The binder covers a surface made of one helix, a neighboring strand and several charged loops on an Spx/MgsR family RNA polymerase-binding regulatory protein from Alphaproteobacteria.

Target sequence: MLKMFGLKKCSTCQKAMGYLDEKRKAYHFSDVKEDELSKDQVAKWSKALGGWEKMINRAGYTWRGLPKAETENLTEAKAVTLALKNPSLIRRPLIEHKDGSVTVGFSEKVRGFIG

Starting binder, a nanobody (VHH): EVQLVESGGGVVQPGGSLRLSCVASRISLSEFSMAWYRQTPGNQRDWLATINKYGYTIYADSVKGRFTVSRDNAKNTVYLQMNSLRPEDTALYYCRDNEYGYWGQGTLVTVSS

Computed backbone of the complex, before any changes:
């Protein structure tokens, strides 16, 4: 089963859900601000993506609003903790595919991976 | 086991309105996103609208502004309010859950002058 994580009002998440519904693909959607994330889950996402830099959106308002002490010299452990405290940092949509792989965003490449 | 039962279909004039219902048994709709589809003979079932478990809605362009999906979790029911109906809206209408992929038997809507 495909599992999608993001924000319910996020336009890219809505486009992704519409695509899946058009294709009649089964999926579960979780809003990362409404539903509690676990440390283990976020750590697994970061590892599957190839590091926290692939998981965390540093171009947005949430990142720019954080104190430098919280964002400098990030390790994997610090980045996971930061994402749990600020779920909006996680790139959206984050998709756990049926084969256990993880992607972020909804590019043509991600759509091709879904089929 | 799990059943989705659509109702509320019928014959209406162009410009008319109908409200369809989808009642679920043996599954709690409050936990899932639900969607409406329609099918004309010889064609695939076309997606129309989705309501997620948080109450947010997404519409296909063909029905945006005319159709409204809603849910009543206490009645385990999802609705499709159809306004400004046109002859091309004539179809068999289905609800579907997006997690298990169960379908109902459909309810027929006929829009004719």
């Amino acid at each position: 089963m495909l599992k999608m994580f993001g924000l319910k009002k996020c336009s890219t998440c809505q486009k992704a859900m519409g695509y899946l519904d058009e294709k009649r693909k089964a999926y579960h959607f979780s809003d990362v601000k409404e539903d509690e994330l676990s440390k283990d889950q976020v750590a697994k996402w970061s590892k599957a993506l190839g590091g926290w830099e692939k998981m965390i959106n540093r171009a947005g308002y949430t990142w720019r609003g954080l104190p430098k002490a919280e964002t400098e010299n990030l390790t994997e452990a610090k980045a996971v903790t930061l994402a749990l405290k600020n779920p909006s940092l996680i790139r959206r949509p984050l998709i756990e595919h049926k084969d256990g792989s993880v992607t972020v965003g909804f590019s043509e490449k991600v759509r091709g991976f879904i089929g | 086991e799990v059943q989705l039962v659509e109702s509320g279909g019928g014959v209406v004039q162009p410009g008319g309105s109908l409200r369809l219902s989808c009642v679920a048994s043996r599954i709690s709709l409050s936990e899932f996103s639900m969607a409406w589809y329609r099918q004309t003979p010889g064609n695939q079932r076309d997606w129309l609208a989705t309501i997620n478990k948080y109450g947010y809605t997404i519409y296909a362009d063909s029905v945006k502004g005319r159709f409204t999906v809603s849910r009543d979790n206490a009645k385990n029911t999802v609705y499709l309010q159809m306004n400004s109906l046109r002859p091309e809206d004539t179809a068999l209408y289905y609800c579907r859950d997006n997690e298990y992929g169960y379908w109902g038997q459909g309810t027929l809507v006929t829009v004719s002058s």

None of these binders has been made or tested; all structures and binding effects are predictions. Residues are numbered sequentially along each chain, without an antibody numbering scheme. Every mutation is in the binder, and each variant is built on and compared with the current lead, initially the starting nanobody.

## Variant 1: p.Tyr54His

Tyr54 in CDR2 lies against target Lys8, Phe29, Ser30, Asp31, Glu34 and Asp35, hydrogen-bonding to Asp35 and the Asp31 backbone. Is p.Tyr54His likely to gain or lose affinity?

Result: Likely to lose a great deal. No reliable bound structure emerges. The shorter histidine probably cannot reproduce tyrosine's broad packing and polar reach.

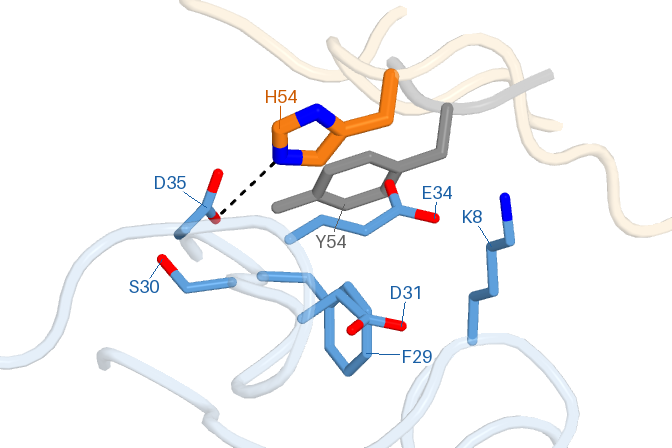
p.Tyr54His near target Phe29, Asp31 and Asp35, with the old side chain gray, the new one orange and target residues blue. Dashes in these pictures mark polar contacts in a single prediction; the discussion ignores those that don't recur across predictions.

## Variant 2: p.Arg96Ser

Arg96 in CDR3 rests against target Arg24 and hydrogen-bonds to its backbone. Would you call p.Arg96Ser a gain or a loss?

Result: Seemingly neither; a predicted wash, so the lead stays. Ser96 and the binder's Asp97 backbone bond to target Arg24, perhaps offsetting a lost bond from binder Arg45 and reduced packing by binder Tyr54.

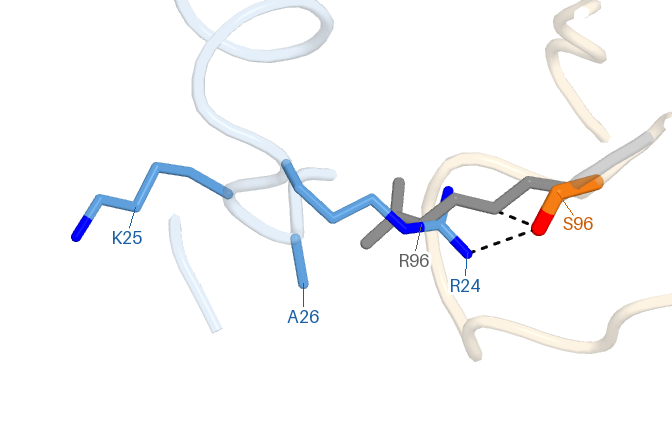
p.Arg96Ser beside target Arg24, Lys25 and Ala26.

## Variant 3: p.Arg96Tyr

What does p.Arg96Tyr, which gives that same partner of target Arg24 an aromatic ring, do to binding?

Result: It sharply weakens predicted binding, leaving no dependable placement. Since flexible arginine and small serine both fit, a rigid ring may crowd this spot.

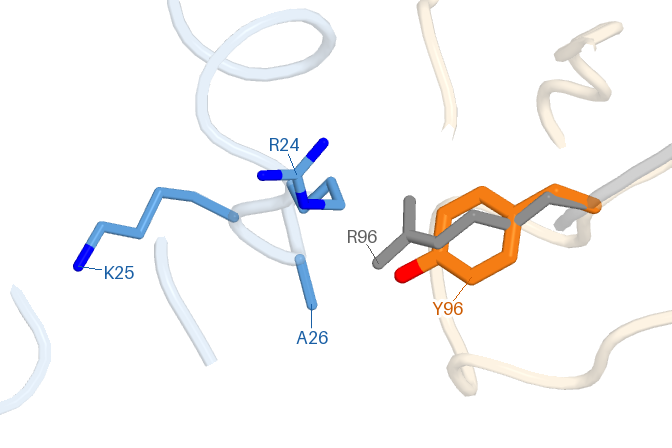
p.Arg96Tyr beside target Arg24, Lys25 and Ala26.

## Variant 4: p.Glu31Ser + p.Arg96Tyr + p.Glu99Ile

Glu31 in CDR1 grazes target His28, and Arg96 meets target Arg24. Glu99 in CDR3 contacts target Met1 and hydrogen-bonds to His28. Does replacing all three send binding up, down or leave it flat?

Result: Far down, by prediction, with no credible complex. Tyr96 alone is already damaging, so the other mutations cannot be judged.

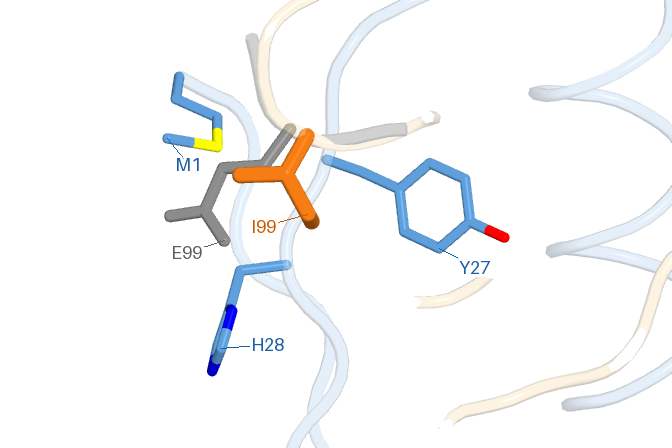
p.Glu99Ile near target Met1, Tyr27 and His28.

## Variant 5: p.Asn52Asp + p.Ile58Leu + p.Arg96Met

In CDR2, Asn52 brushes target Lys8 and Phe29, while Ile58 sits on the target helix at Gln14 and Met17. Arg96 adjoins target Arg24. Any binding benefit from this trio?

Result: None. It is a large predicted liability, and the binder's position becomes uncertain. Altered charge or branching could matter, but no mutation can be singled out.

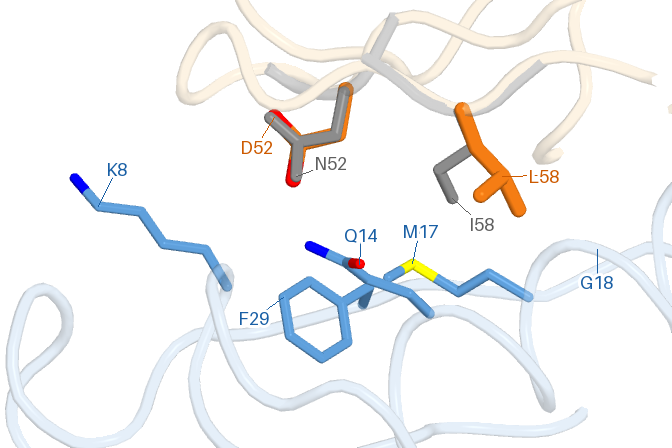
p.Asn52Asp + p.Ile58Leu overlaid on the earlier design's pose, near target Lys8, Gln14, Met17 and Phe29.

## Variant 6: p.Glu31Gly

Glu31 makes only glancing contact with target His28. Which label fits p.Glu31Gly: beneficial, detrimental or neutral?

Result: Beneficial, as modelled, and this becomes the current lead. Gly31 still only skims that histidine, so contacts do not explain the gain. Removing a charge or freeing the CDR1 backbone might help.

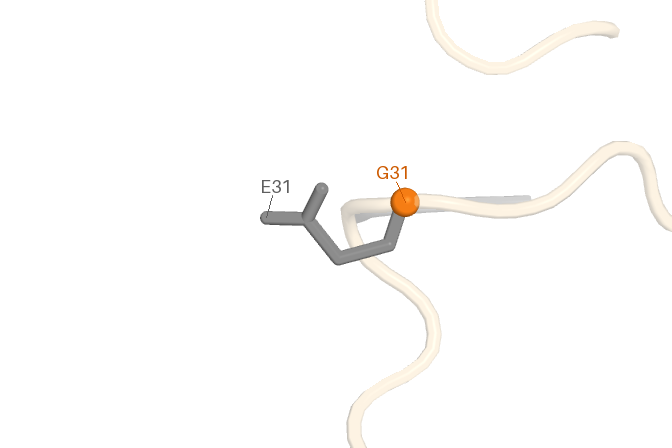
Close-up of p.Glu31Gly, with no target residue near enough to draw.

## Variant 7: p.Glu99Lys

Glu99 touches target Met1 and His28, hydrogen-bonding to the latter. Is p.Glu99Lys likely to gain or lose affinity?

Result: Likely to lose heavily, with no convincing bound arrangement. Lysine reverses the charge and cannot accept a side-chain hydrogen bond, which probably suits neither the target's histidine nor its amino terminus.

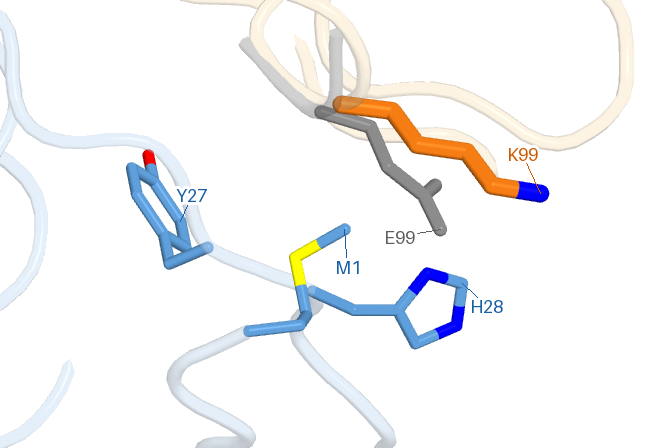
p.Glu99Lys overlaid on the earlier design's pose, near target Met1, Tyr27 and His28.

## Variant 8: p.Thr50Val

Thr50 in CDR2 nestles against Asp21 on the target helix and hydrogen-bonds to it. In your view, is p.Thr50Val a gain or a loss?

Result: Seemingly a large loss in predicted binding; the complex cannot be placed reliably. Valine keeps threonine's shape but lacks its hydroxyl, suggesting that the aspartate needs a hydrogen-bond donor here.

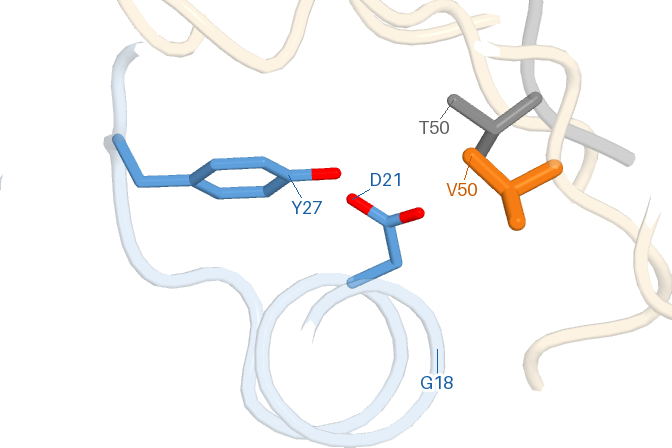
p.Thr50Val near target Gly18, Asp21 and Tyr27.

## Variant 9: p.Asn98His

In the current lead, CDR3's Asn98 hydrogen-bonds to target Asp21 and Tyr27, lying against that tyrosine and pairing with it backbone to backbone. What does p.Asn98His do to binding?

Result: It weakens predicted binding. His98 still bonds to both partners, but the backbone pairing disappears and binder Glu99 leaves target Met1. The ring may nudge CDR3 off the target strand.

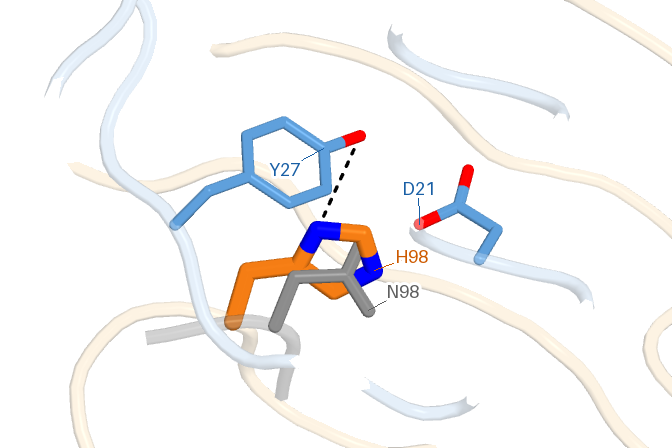
p.Asn98His with target Asp21 and Tyr27.

## Variant 10: p.Ser28Thr + p.Phe32Leu + p.Ser33Asn

In CDR1, Ser28 and Phe32 have no lasting target contact, and Ser33 just reaches target Tyr27. Up, down or flat: where do these mutations take binding?

Result: Flat, by prediction; the lead stays. Thr28 and Leu32 remain unengaged, while Asn33 brushes target Met17, Tyr27 and Phe29. Changes elsewhere may cancel: binder Lys53 gains a bond to the target Phe29 backbone, for example, while binder Asn98 loses one to target Tyr27.

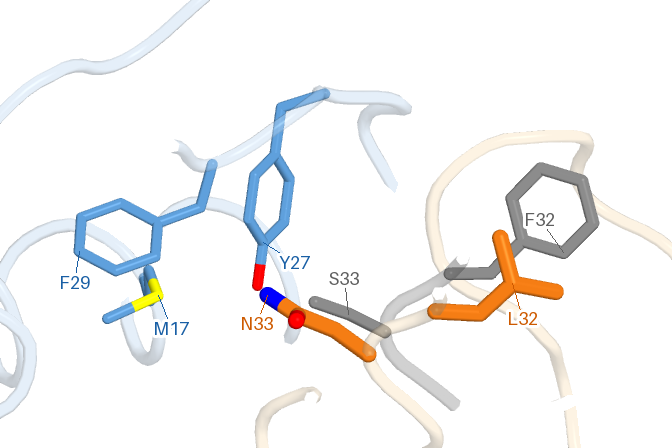
p.Phe32Leu + p.Ser33Asn with target Met17, Tyr27 and Phe29.

## Variant 11: p.Tyr56Phe

Tyr56 in CDR2 lies along target Lys8 and Lys9, hydrogen-bonding to Lys9. Any binding benefit from p.Tyr56Phe?

Result: No predicted benefit, no harm, and Tyr56 stays. Phe56 loses the bond but still meets both lysines, suggesting that the hydroxyl is dispensable.

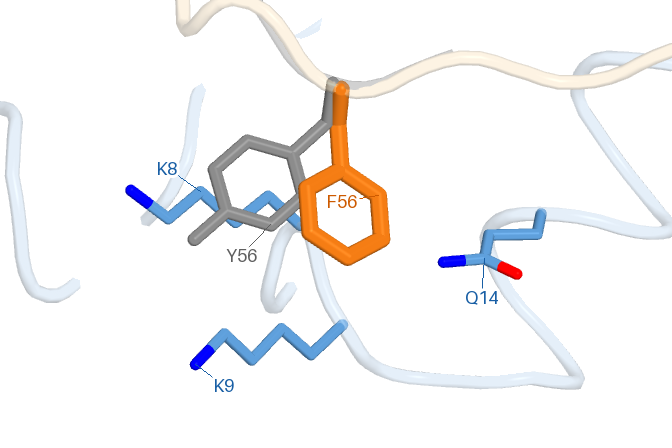
p.Tyr56Phe near target Lys8, Lys9 and Gln14.

## Variant 12: p.Leu29Ile + p.Ser33Asn + p.Asn98Ser

Leu29 in CDR1 has no persistent target contact, Ser33 grazes target Tyr27, and Asn98 bonds to target Asp21 and Tyr27. Is this combination beneficial, detrimental or neutral?

Result: Beneficial, as computed; all three enter the current lead. Ile29 stays off the interface. Asn33 now presses against and hydrogen-bonds to target Tyr27, while Ser98 keeps the backbone pairing but drops the side-chain bonds. Binder Asn52 and Lys53 gain bonds to the target backbone at Lys8 and Phe29, though some framework contacts with target Arg24 vanish. A better fit around the tyrosine is plausible, but credit belongs to the set.

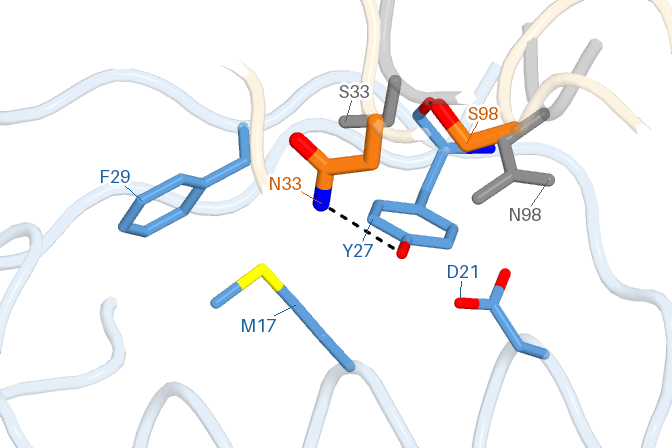
p.Ser33Asn + p.Asn98Ser near target Met17, Asp21, Tyr27 and Phe29.

## Variant 13: p.Phe32Leu

Phe32 does not consistently touch the target. Is p.Phe32Leu, now on its own, likely to gain or lose affinity?

Result: Likely to gain, and it becomes the current lead. Leu32 is also unengaged, but binder Arg96 gains a hydrogen bond to the target Arg24 backbone, and binder Ser98 gains one to target Asp21. The effect seems indirect, perhaps through how CDR1 supports CDR3.

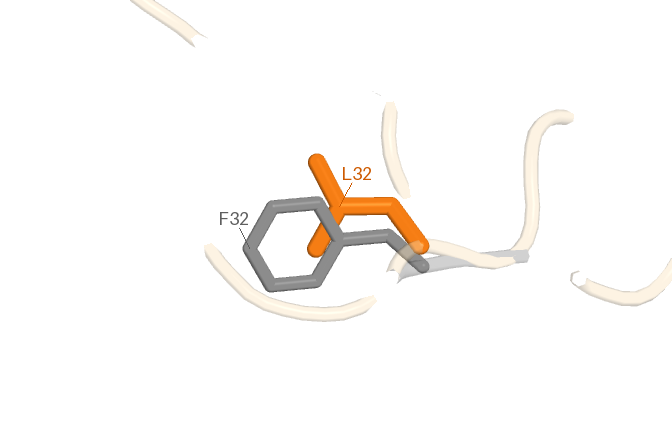
Close-up of p.Phe32Leu, with no target residue near enough to draw.

## Variant 14: p.Gly31Ser + p.Asn52Gly + p.Ile58Phe

Gly31 skims target His28, Asn52 bonds to the target Lys8 backbone and touches Met17, and Ile58 now rests on target Gln14 and Lys15. Would you call these mutations a gain or a loss?

Result: Seemingly a large loss in predicted binding. Ser31 and Gly52 disengage, Phe58 meets target Gln14 and Met17, and binder Lys53 loses its salt bridge to target Asp35. CDR2 may be less well anchored, though the individual effects are inseparable.

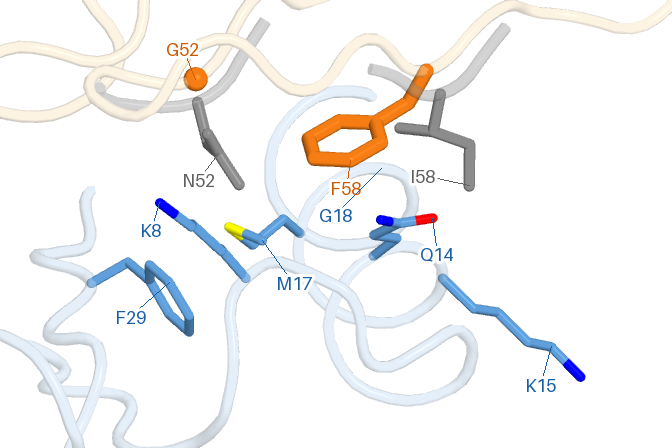
p.Asn52Gly + p.Ile58Phe near target Lys8, Gln14, Lys15 and Met17.

## Variant 15: p.Ser98Ala

Ser98 hydrogen-bonds to target Asp21 and lies against target Tyr27, their backbones paired. What does p.Ser98Ala do to binding?

Result: It weakens predicted binding. Ala98 keeps the tyrosine contacts but loses the aspartate bond, and binder Asn33, Asn52 and Ile58 also shed contacts. The hydroxyl probably helps seat the binder.

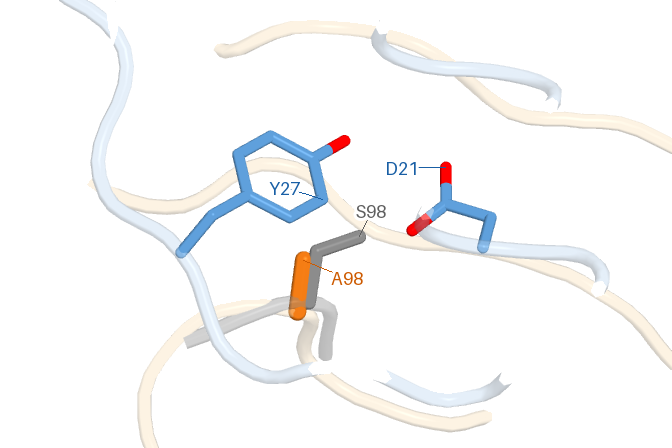
p.Ser98Ala with target Asp21 and Tyr27.

## Variant 16: p.Ser98Phe

The same serine, bridging target Asp21 and Tyr27, becomes aromatic. Up, down or flat: how does p.Ser98Phe affect binding?

Result: Far down, as modelled, with no trustworthy complex. Alongside the histidine and alanine results, this suggests a tight site suited to small polar side chains.

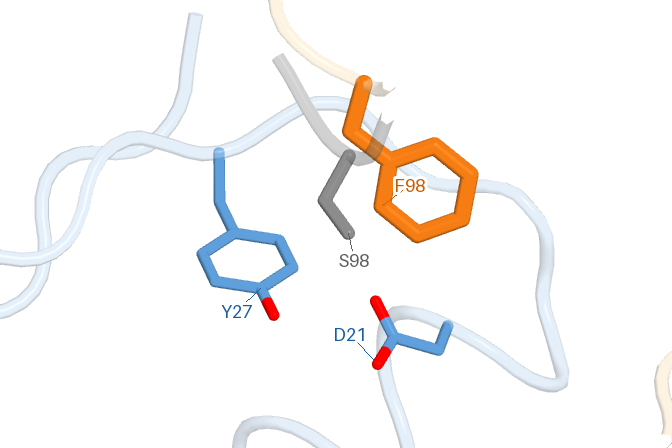
p.Ser98Phe with target Asp21 and Tyr27.

## What this target wants

The best design is variant 13, carrying p.Leu29Ile + p.Glu31Gly + p.Phe32Leu + p.Ser33Asn + p.Asn98Ser. Its predicted binding is far better than the starting nanobody's, and its interface is modelled with confidence.

Final sequence: EVQLVESGGGVVQPGGSLRLSCVASRISISGLNMAWYRQTPGNQRDWLATINKYGYTIYADSVKGRFTVSRDNAKNTVYLQMNSLRPEDTALYYCRDSEYGYWGQGTLVTVSS

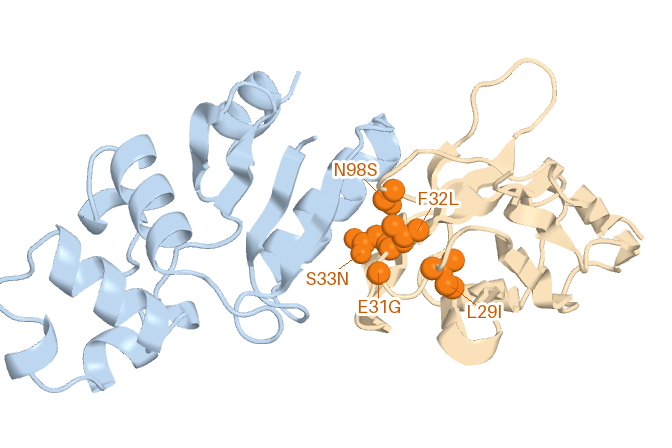
The final complex, with the target pale blue, the binder pale orange and side chains that differ from the start as orange spheres.

The predictions favor small hydrogen-bond donors facing target Asp21, supplied by binder Thr50 and Ser98, with the latter's backbone paired to target Tyr27. They also favor keeping binder Tyr54 against target Asp31 and Asp35, and acidic Glu99 beside target His28. In CDR1 they prefer Gly31 and Leu32, apparently for indirect reasons; the gain with Ile29 and Asn33 appears only in combination with Ser98.

Binder position 56 accepts tyrosine or phenylalanine, and 96 accepts arginine or serine. Binder Asn52 and Ile58 are sensible to retain, although neither is varied alone. Framework Tyr37, Arg45, Trp47 and Trp103 contact the target helix and adjoining Arg24 but remain unexplored.

The predictions argue against rings at binder positions 96 and 98, nonpolar replacements at 50 and 98, histidine at 54 and lysine at 99.